# A nanobody against a bacterial ester cyclase

A tyrosine projects from a helix of the target, a bacterial ester cyclase, and meets both the framework and CDR3 of a 118-residue nanobody. Every structure here is predicted, and every verdict on binding is computed from those structures rather than measured.

Target sequence: MTLKTIATRWIEEIWRPGDLATFFELHAAQFADRSPSDRPADREAYRQSILDLYAAFPDFFTVIDDLVCDEAAGKAAIRWTATGTHQGAFMGIEPTGRVITFHGIEIIRVVEDRIVERWGEWDGLVIYAQLTSSDALR

Starting nanobody: ELQLVESGGGLVQAGGSLTVSCAASGRPISDFHIGWSRQAPGKERELVAVIKADGGIEYADTVKGRFTISRDNAKNTLYLQMNSLKPEDTAMYYCAALGVGNWRDVYWGQGTQVTVSG

Co-folded model of the target and the binder:
């Protein structure tokens, strides 16, 4: 598969509503999360963080805004937009029913058609502000 | 591991003033977006004020001009000075911190109660 195909499958099959059926197919056993925040960096901690996200936002949905591939490095950079409806506790905030929208960049490294590393950057303060009844950051 | 402990809440007359504090330990507060949120019984939690990691300050419209957020990085402490208090300001006030690049985990304190009698 091409880097473009793997990055697209990653977004469509992992970061959109579903049962994560292809998670272990797409992520290598030695997968390392290079932007883990306070979580462990291993594959299982990453999988659990995704499950926790869907518990809070069952309709979480990600769109690719831009995709840049470096074939020699085996890396894809994905600029994305995500939406979700707040239906479970998240960031210590009880469900509000609010729709959130935010943006970010992911970089994935692929070896033998499997993701072995990811780096992610997004603005968590934008999410936090949207989960409150305030428009302080709008 | 960051820990946050609020203090300074209490009962105050309408029109009065009060300062609440948040003592942080474990990590420097300068590494975080750090701020105050409040929640009254039966209401949603409201972001009141925040100092962003880059130093930018934002306020909710409901408190702008009356409340001042500040921090002392040497003491690792966040403050909220509340002036011209109204009964509508009655709430539990929570200190909250979010690491730069963190999208899911917020550090919360236990809260300090502010009651404005009118």
């Amino acid at each position: 598969m091409t880097l473009k195909t793997i990055a697209t499958r990653w977004i469509e099959e992992i970061w959109r509503p579903g049962d994560l059926a292809t998670f272990f197919e797409l992520h290598a056993a030695q997968f390392a999360d290079r932007s883990p925040s306070d979580r462990p960096a291993d594959r299982e901690a990453y999988r659990q963080s995704i499950l926790d996200l869907y518990a809070a936002f069952p309709d979480f949905f990600t769109v690719i805004d831009d995709l840049v591939c470096d074939e020699a490095a085996g890396k894809a950079a994905i600029r994305w937009t995500a939406t979700g409806t707040h239906q479970g506790a998240f960031m210590g905030i009880e469900p509000t029913g609010r729709v959130i929208t935010f943006h970010g960049i992911e970089i994935i490294r692929v070896v033998e058609d499997r993701i072995v590393e990811r780096w992610g950057e997004w603005d968590g303060l934008v999410i936090y502000a949207q989960l409150t009844s305030s428009d302080a950051l709008r | 591991e960051l820990q946050l402990v609020e203090s300074g809440g209490g009962l105050v007359q309408a029109g009065g003033s009060l300062t609440v504090s948040c003592a942080a330990s474990g990590r420097p507060i300068s590494d975080f977006h750090i701020g105050w949120s409040r929640q009254a019984p039966g209401k949603e939690r409201e972001l009141v004020a925040v100092i962003k990691a880059d130093g930018g300050i934002e306020y909710a419209d409901t408190v702008k001009g009356r409340f001042t957020i500040s921090r002392d990085n040497a003491k690792n402490t966040l403050y909220l000075q509340m002036n011209s208090l109204k009964p509508e300001d009655t709430a539990m006030y929570y200190c909250a911190a979010l690491g730069v690049g963190n999208w899911r985990d917020v550090y919360w304190g236990q809260g300090t109660q502010v009651t404005v009698s009118g």

Numbering is sequential along each chain, not by an antibody scheme. The tyrosine, target Y128, hydrogen-bonds to binder S37 and lies against binder L47, V106 and W108. All changes are in the binder. Each mutant is built on and compared with the working design, the best so far, which is initially the starting nanobody.

## CDR3 and its neighboring loops

In Y59N+G101Y, the original CDR2 tyrosine grazes target A136, and the CDR3 glycine grazes target S37, E121 and W122. Computed for this pair: much weaker binding. Y101 lies against target P36 and E121, N59 stays marginal, and binder L98 shifts from target G124 toward Y128. A ring in place of glycine may force the loop to resettle.

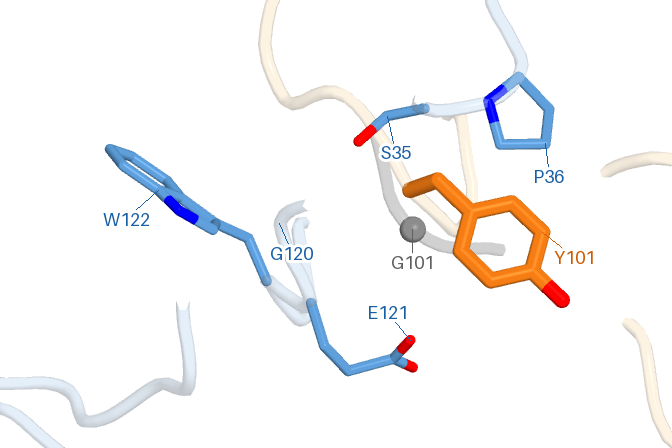
G101Y near target P36, E121 and W122, with the old side chain gray, the new one orange and target residues blue. Throughout, dashed lines are the polar contacts of just the one model drawn; the text goes by what most predictions agree on, which may be fewer bonds.

N102L+Y107H replaces a CDR3 asparagine that brushes target S37, D38, W122 and G124, and a CDR3 tyrosine that hydrogen-bonds to target D38. As modeled, it appears to impair binding severely. No reliable pose emerges. Leucine may suit the polar groups around position 102 poorly, but either change could be responsible.

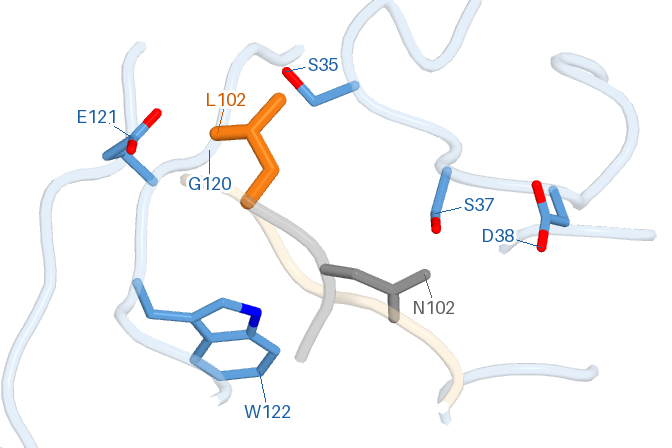
N102L beside target S37, D38 and W122.

H33W+K52V alters a CDR1 and a CDR2 residue that both rest on target L125, in the same helix as Y128. Probably, it leaves the binder holding the target far less tightly. The complex is too uncertain to read, though tryptophan may be too large for the histidine's place.

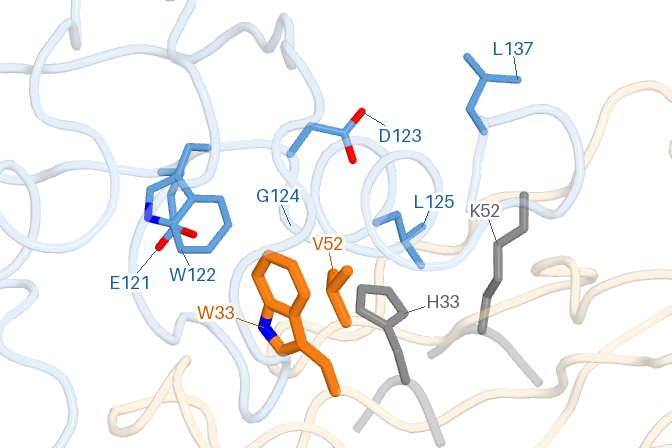
H33W+K52V near target D123, L125 and L137.

Y59N+Y107F changes the tyrosine skimming target A136 and the one bonded to target D38. The computed result is weaker binding. N59 still skims target A136, while F107 has no lasting contact. Phenylalanine lacks the hydroxyl needed for the hydrogen bond, which plausibly accounts for part of the cost.

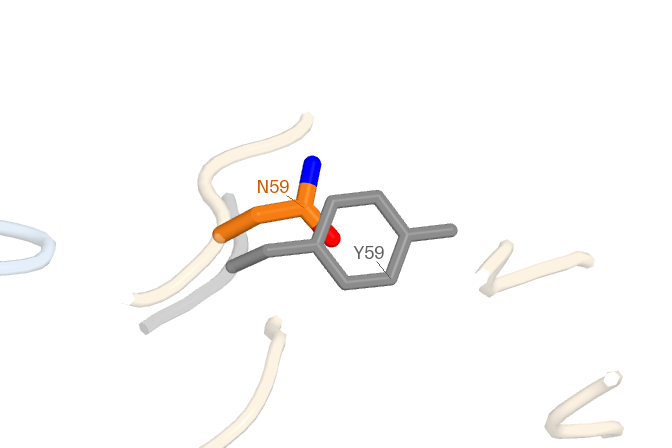
Y59N, with no target residue close enough to be drawn.

E58Y+N102S replaces a CDR2 glutamate lying against target L137 and the asparagine loosely touching target S37, D38, W122 and G124. This mutant appears in the model to impair binding. Y58 keeps the glutamate's contact, S102 only brushes target W122, and binder R45 loses its backbone hydrogen bond to target S133. Serine's shorter reach or the disturbed framework contact may be to blame.

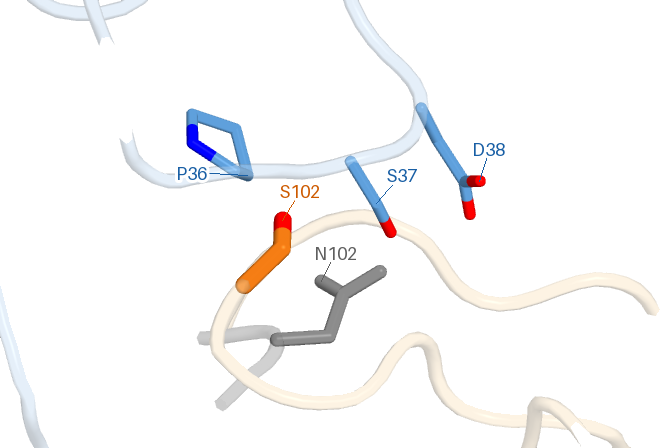
N102S beside target P36, S37 and D38.

Y59M+G101W changes the tyrosine near target A136 and the glycine near target S37, E121 and W122. The binder is predicted to hold much less tightly, and it finds no dependable placement. As with G101Y, a bulky ring may not fit at position 101.

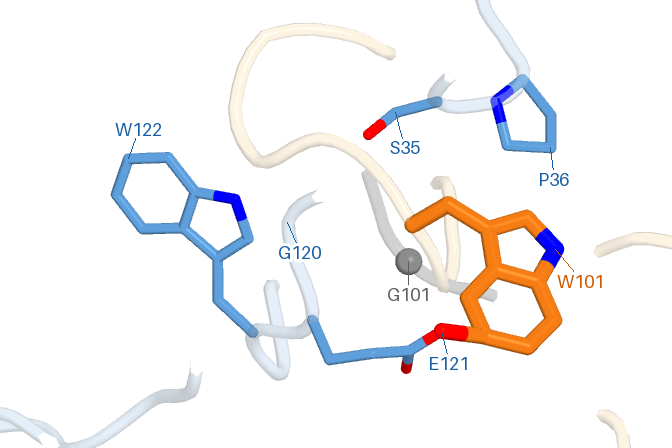
G101W near target P36, E121 and W122.

## Around target D38 and R39

R27L+Y107F replaces two partners of target D38: the CDR1 arginine that forms a salt bridge and the tyrosine that forms a hydrogen bond. Computed for these changes: far weaker binding. Neither new residue keeps a steady contact. Leaving the carboxylate without these partners likely outweighs new hydrogen bonds from binder H33 to target D123 and from binder G101 to target W122.

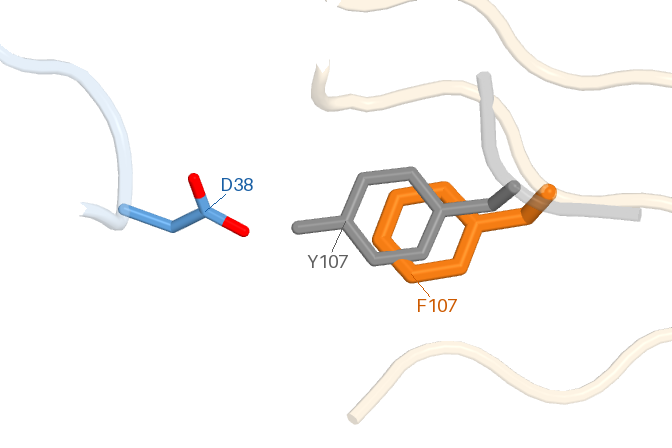
Y107F beside target D38.

In R104I+Y107T, the outgoing CDR3 arginine touches target S49, F90 and the like-charged R39, and the tyrosine bonds to target D38. What is modeled here appears to leave binding about unaffected, so the starting nanobody remains the working design. I104 nestles against target F90, M91 and W122, while T107 makes no stable contact. Hydrophobic packing and relief of charge repulsion may offset the lost hydrogen bond.

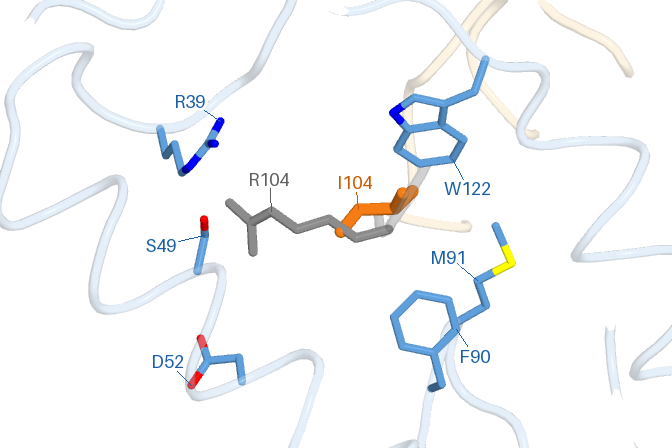
R104I among target R39, F90, M91 and W122.

## Around target W122 and L125

K52V+G101F replaces the lysine on target L125 and the glycine grazing target S37, E121 and W122. The prediction leaves the binder attached far less tightly. There is no trustworthy pose to inspect. Every aromatic tried at 101 accompanies a large predicted loss, suggesting a need for glycine's size or flexibility, although none is tested alone.

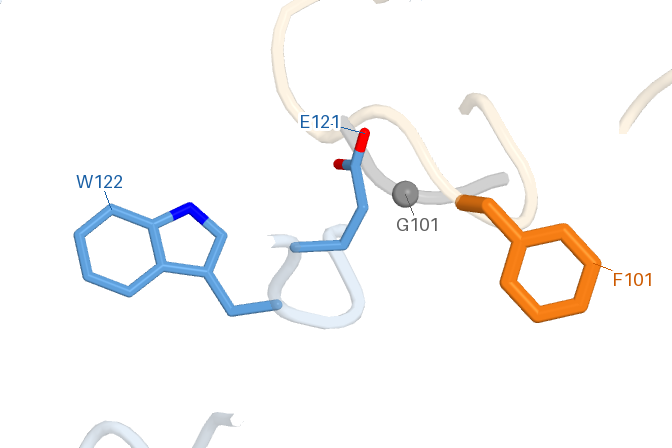
G101F beside target E121 and W122.

H33Y+N102Q enlarges the histidine on target L125 and the asparagine near target S37 and W122. Computed for this mutant: much weaker binding. Its placement is unresolved. Glutamine retains the amide, so either its extra length matters or the larger ring at 33 may crowd the helix.

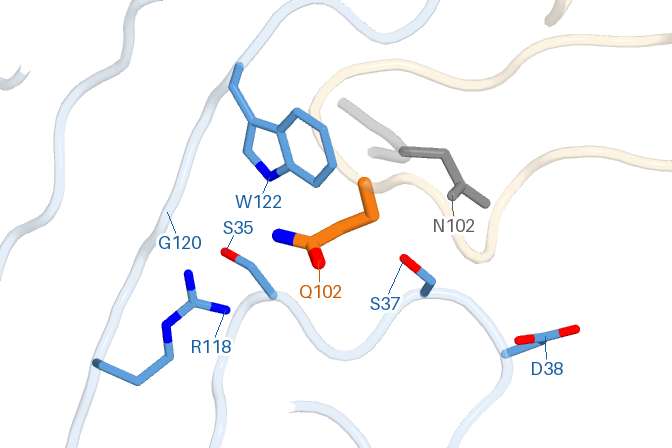
N102Q near target S37, D38, G120 and W122.

E58Y+L98W changes the glutamate on target L137 and a CDR3 leucine seated against target G124 and L125. In the model, it appears to impair binding greatly. No convincing complex forms. Target G124 has no side chain, so the leucine presumably sits close to the helix backbone, with little room for tryptophan.

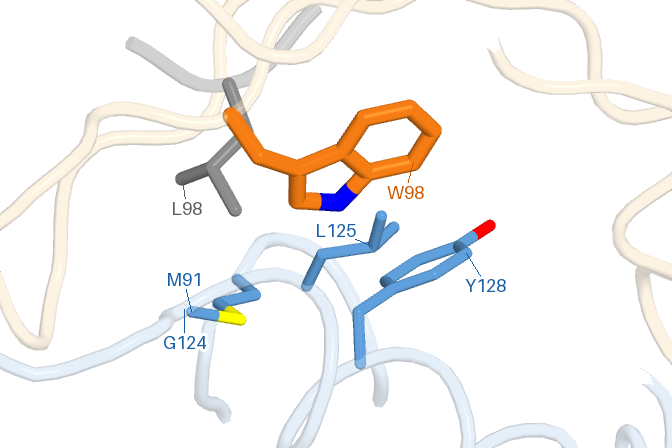
L98W near target G124, L125 and Y128.

K52L+W103Y replaces the lysine on target L125 and a CDR3 tryptophan lying against target L53, F90 and W122. Probably, by this prediction, it leaves the binder holding more tightly, and both changes enter the working design. Y103 rests on target S37 and D38, L52 lightly touches target L125 and L137, and binder E58 slips off target L137.

Binder R104 now touches target W122 and hydrogen-bonds to the backbone of target S49, so a smaller residue at 103 may let CDR3 settle differently. The contributions of the two changes cannot be separated.

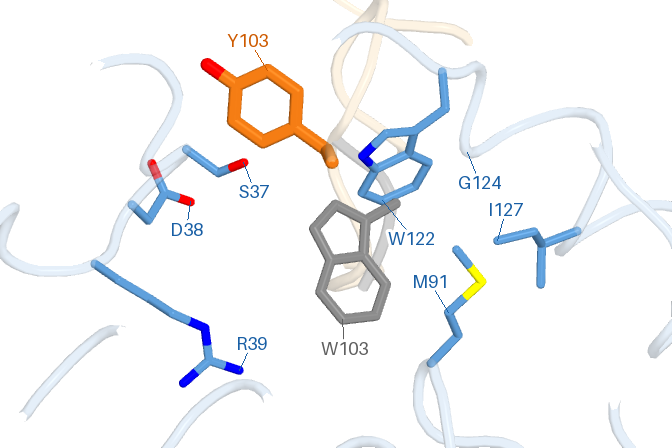
W103Y among target S37, D38, M91 and W122.

## The hydrophobic surface from target F90 to L137

L98F+R104P changes the leucine on target G124 and L125, and the arginine that engages target S49, F90 and W122. Computed for the pair: far weaker binding. The pose is uncertain. Since isoleucine at 104 is tolerated in an earlier mutant, proline's backbone constraint or crowding at 98 seems a likelier cause than lost charge.

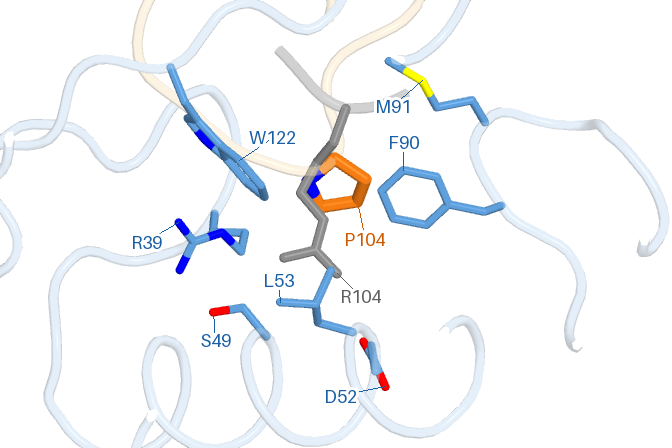
R104P near target R39, S49, F90 and W122.

A96P+V106I alters both ends of CDR3, where the alanine grazes target Y128 and the valine rests on target M91 and Y128. As modeled, it appears to impair binding sharply. No reliable contacts can be read. Proline may distort the base of the loop, or isoleucine may overfill the valine's space.

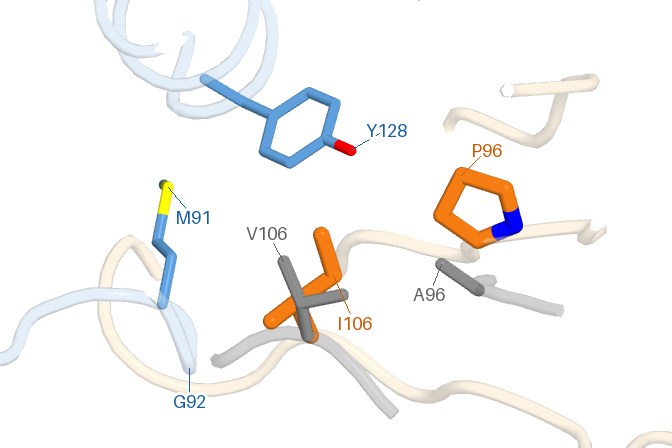
A96P+V106I beside target M91, G92 and Y128.

E58Y+L98S replaces the glutamate, now just brushing target A136, and the leucine on target G124 and L125. The binder is expected to hold far less tightly, and its position is undefined. Serine would give up hydrophobic contact with the helix. Both larger and smaller residues at 98 accompany large predicted losses, hinting that leucine is a close fit, though E58Y may contribute.

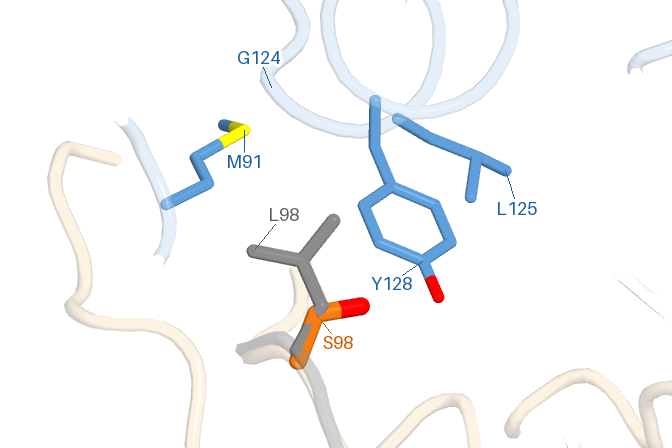
L98S laid onto the earlier design's pose, near target G124, L125 and Y128.

V50I+Y103V changes a CDR2 valine against target L137 and the tyrosine against target S37 and D38. Computed for this combination: tighter binding, so it becomes the working design. I50 stays on target L137, and V103 only skims target S37, M91, W122 and G124. Target Y128 gains packing from binder L98 but loses its hydrogen bond to binder S37. Isoleucine may fill its space better, or valine may ease the fit of CDR3; the contacts do not settle which.

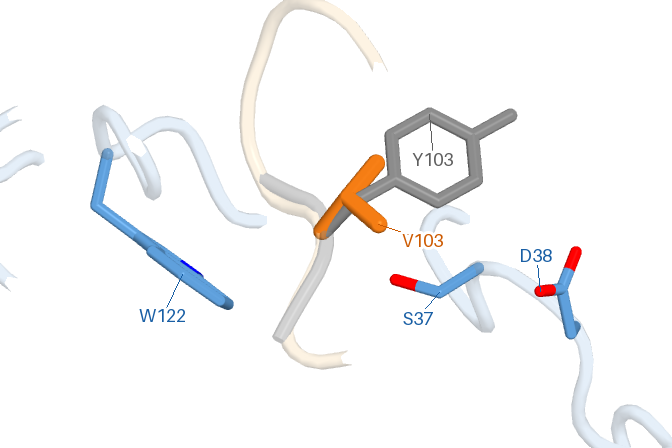
Y103V near target S37, D38 and W122.

## The whole interface

The best design overall carries V50I+K52L+W103V and is predicted to bind far better than the starting nanobody.

Final sequence: ELQLVESGGGLVQAGGSLTVSCAASGRPISDFHIGWSRQAPGKERELVAIILADGGIEYADTVKGRFTISRDNAKNTLYLQMNSLKPEDTAMYYCAALGVGNVRDVYWGQGTQVTVSG

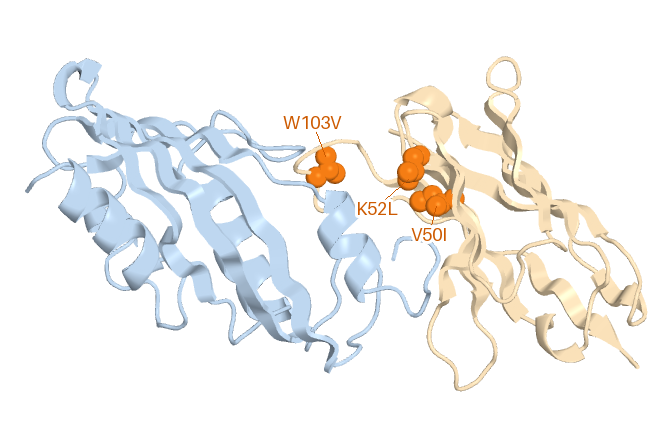
The final complex, with the target pale blue, the binder pale orange and side chains that differ from the start as orange spheres.

The predictions favor a binder that covers the target's hydrophobic surface with closely fitting side chains. Binder L47, L98, V106 and W108 surround target Y128, binder H33 and L98 cover target L125, and binder L47, I50 and E58 meet target L137. An acidic side chain at binder position 44 pairs with target R98.

In CDR3, they favor glycine at 101, asparagine at 102 and a compact residue such as valine at 103. G101 and N102 look marginal at the start, yet G101 ends up hydrogen-bonded to target G124, and N102 to target S37, G120 and W122, largely through backbone atoms. Position 104 seems to need a side chain that can lie against target F90 and W122, as arginine and isoleucine do. Binder R27 and Y107 appear useful as polar partners for target D38 in the starting pose, but are not among the final contacts.

The predictions disfavor aromatics at 101, larger rings at 33, replacements for L98 or N102, and proline at 96 or 104. Each of these comes from paired changes, so they are trends rather than isolated effects.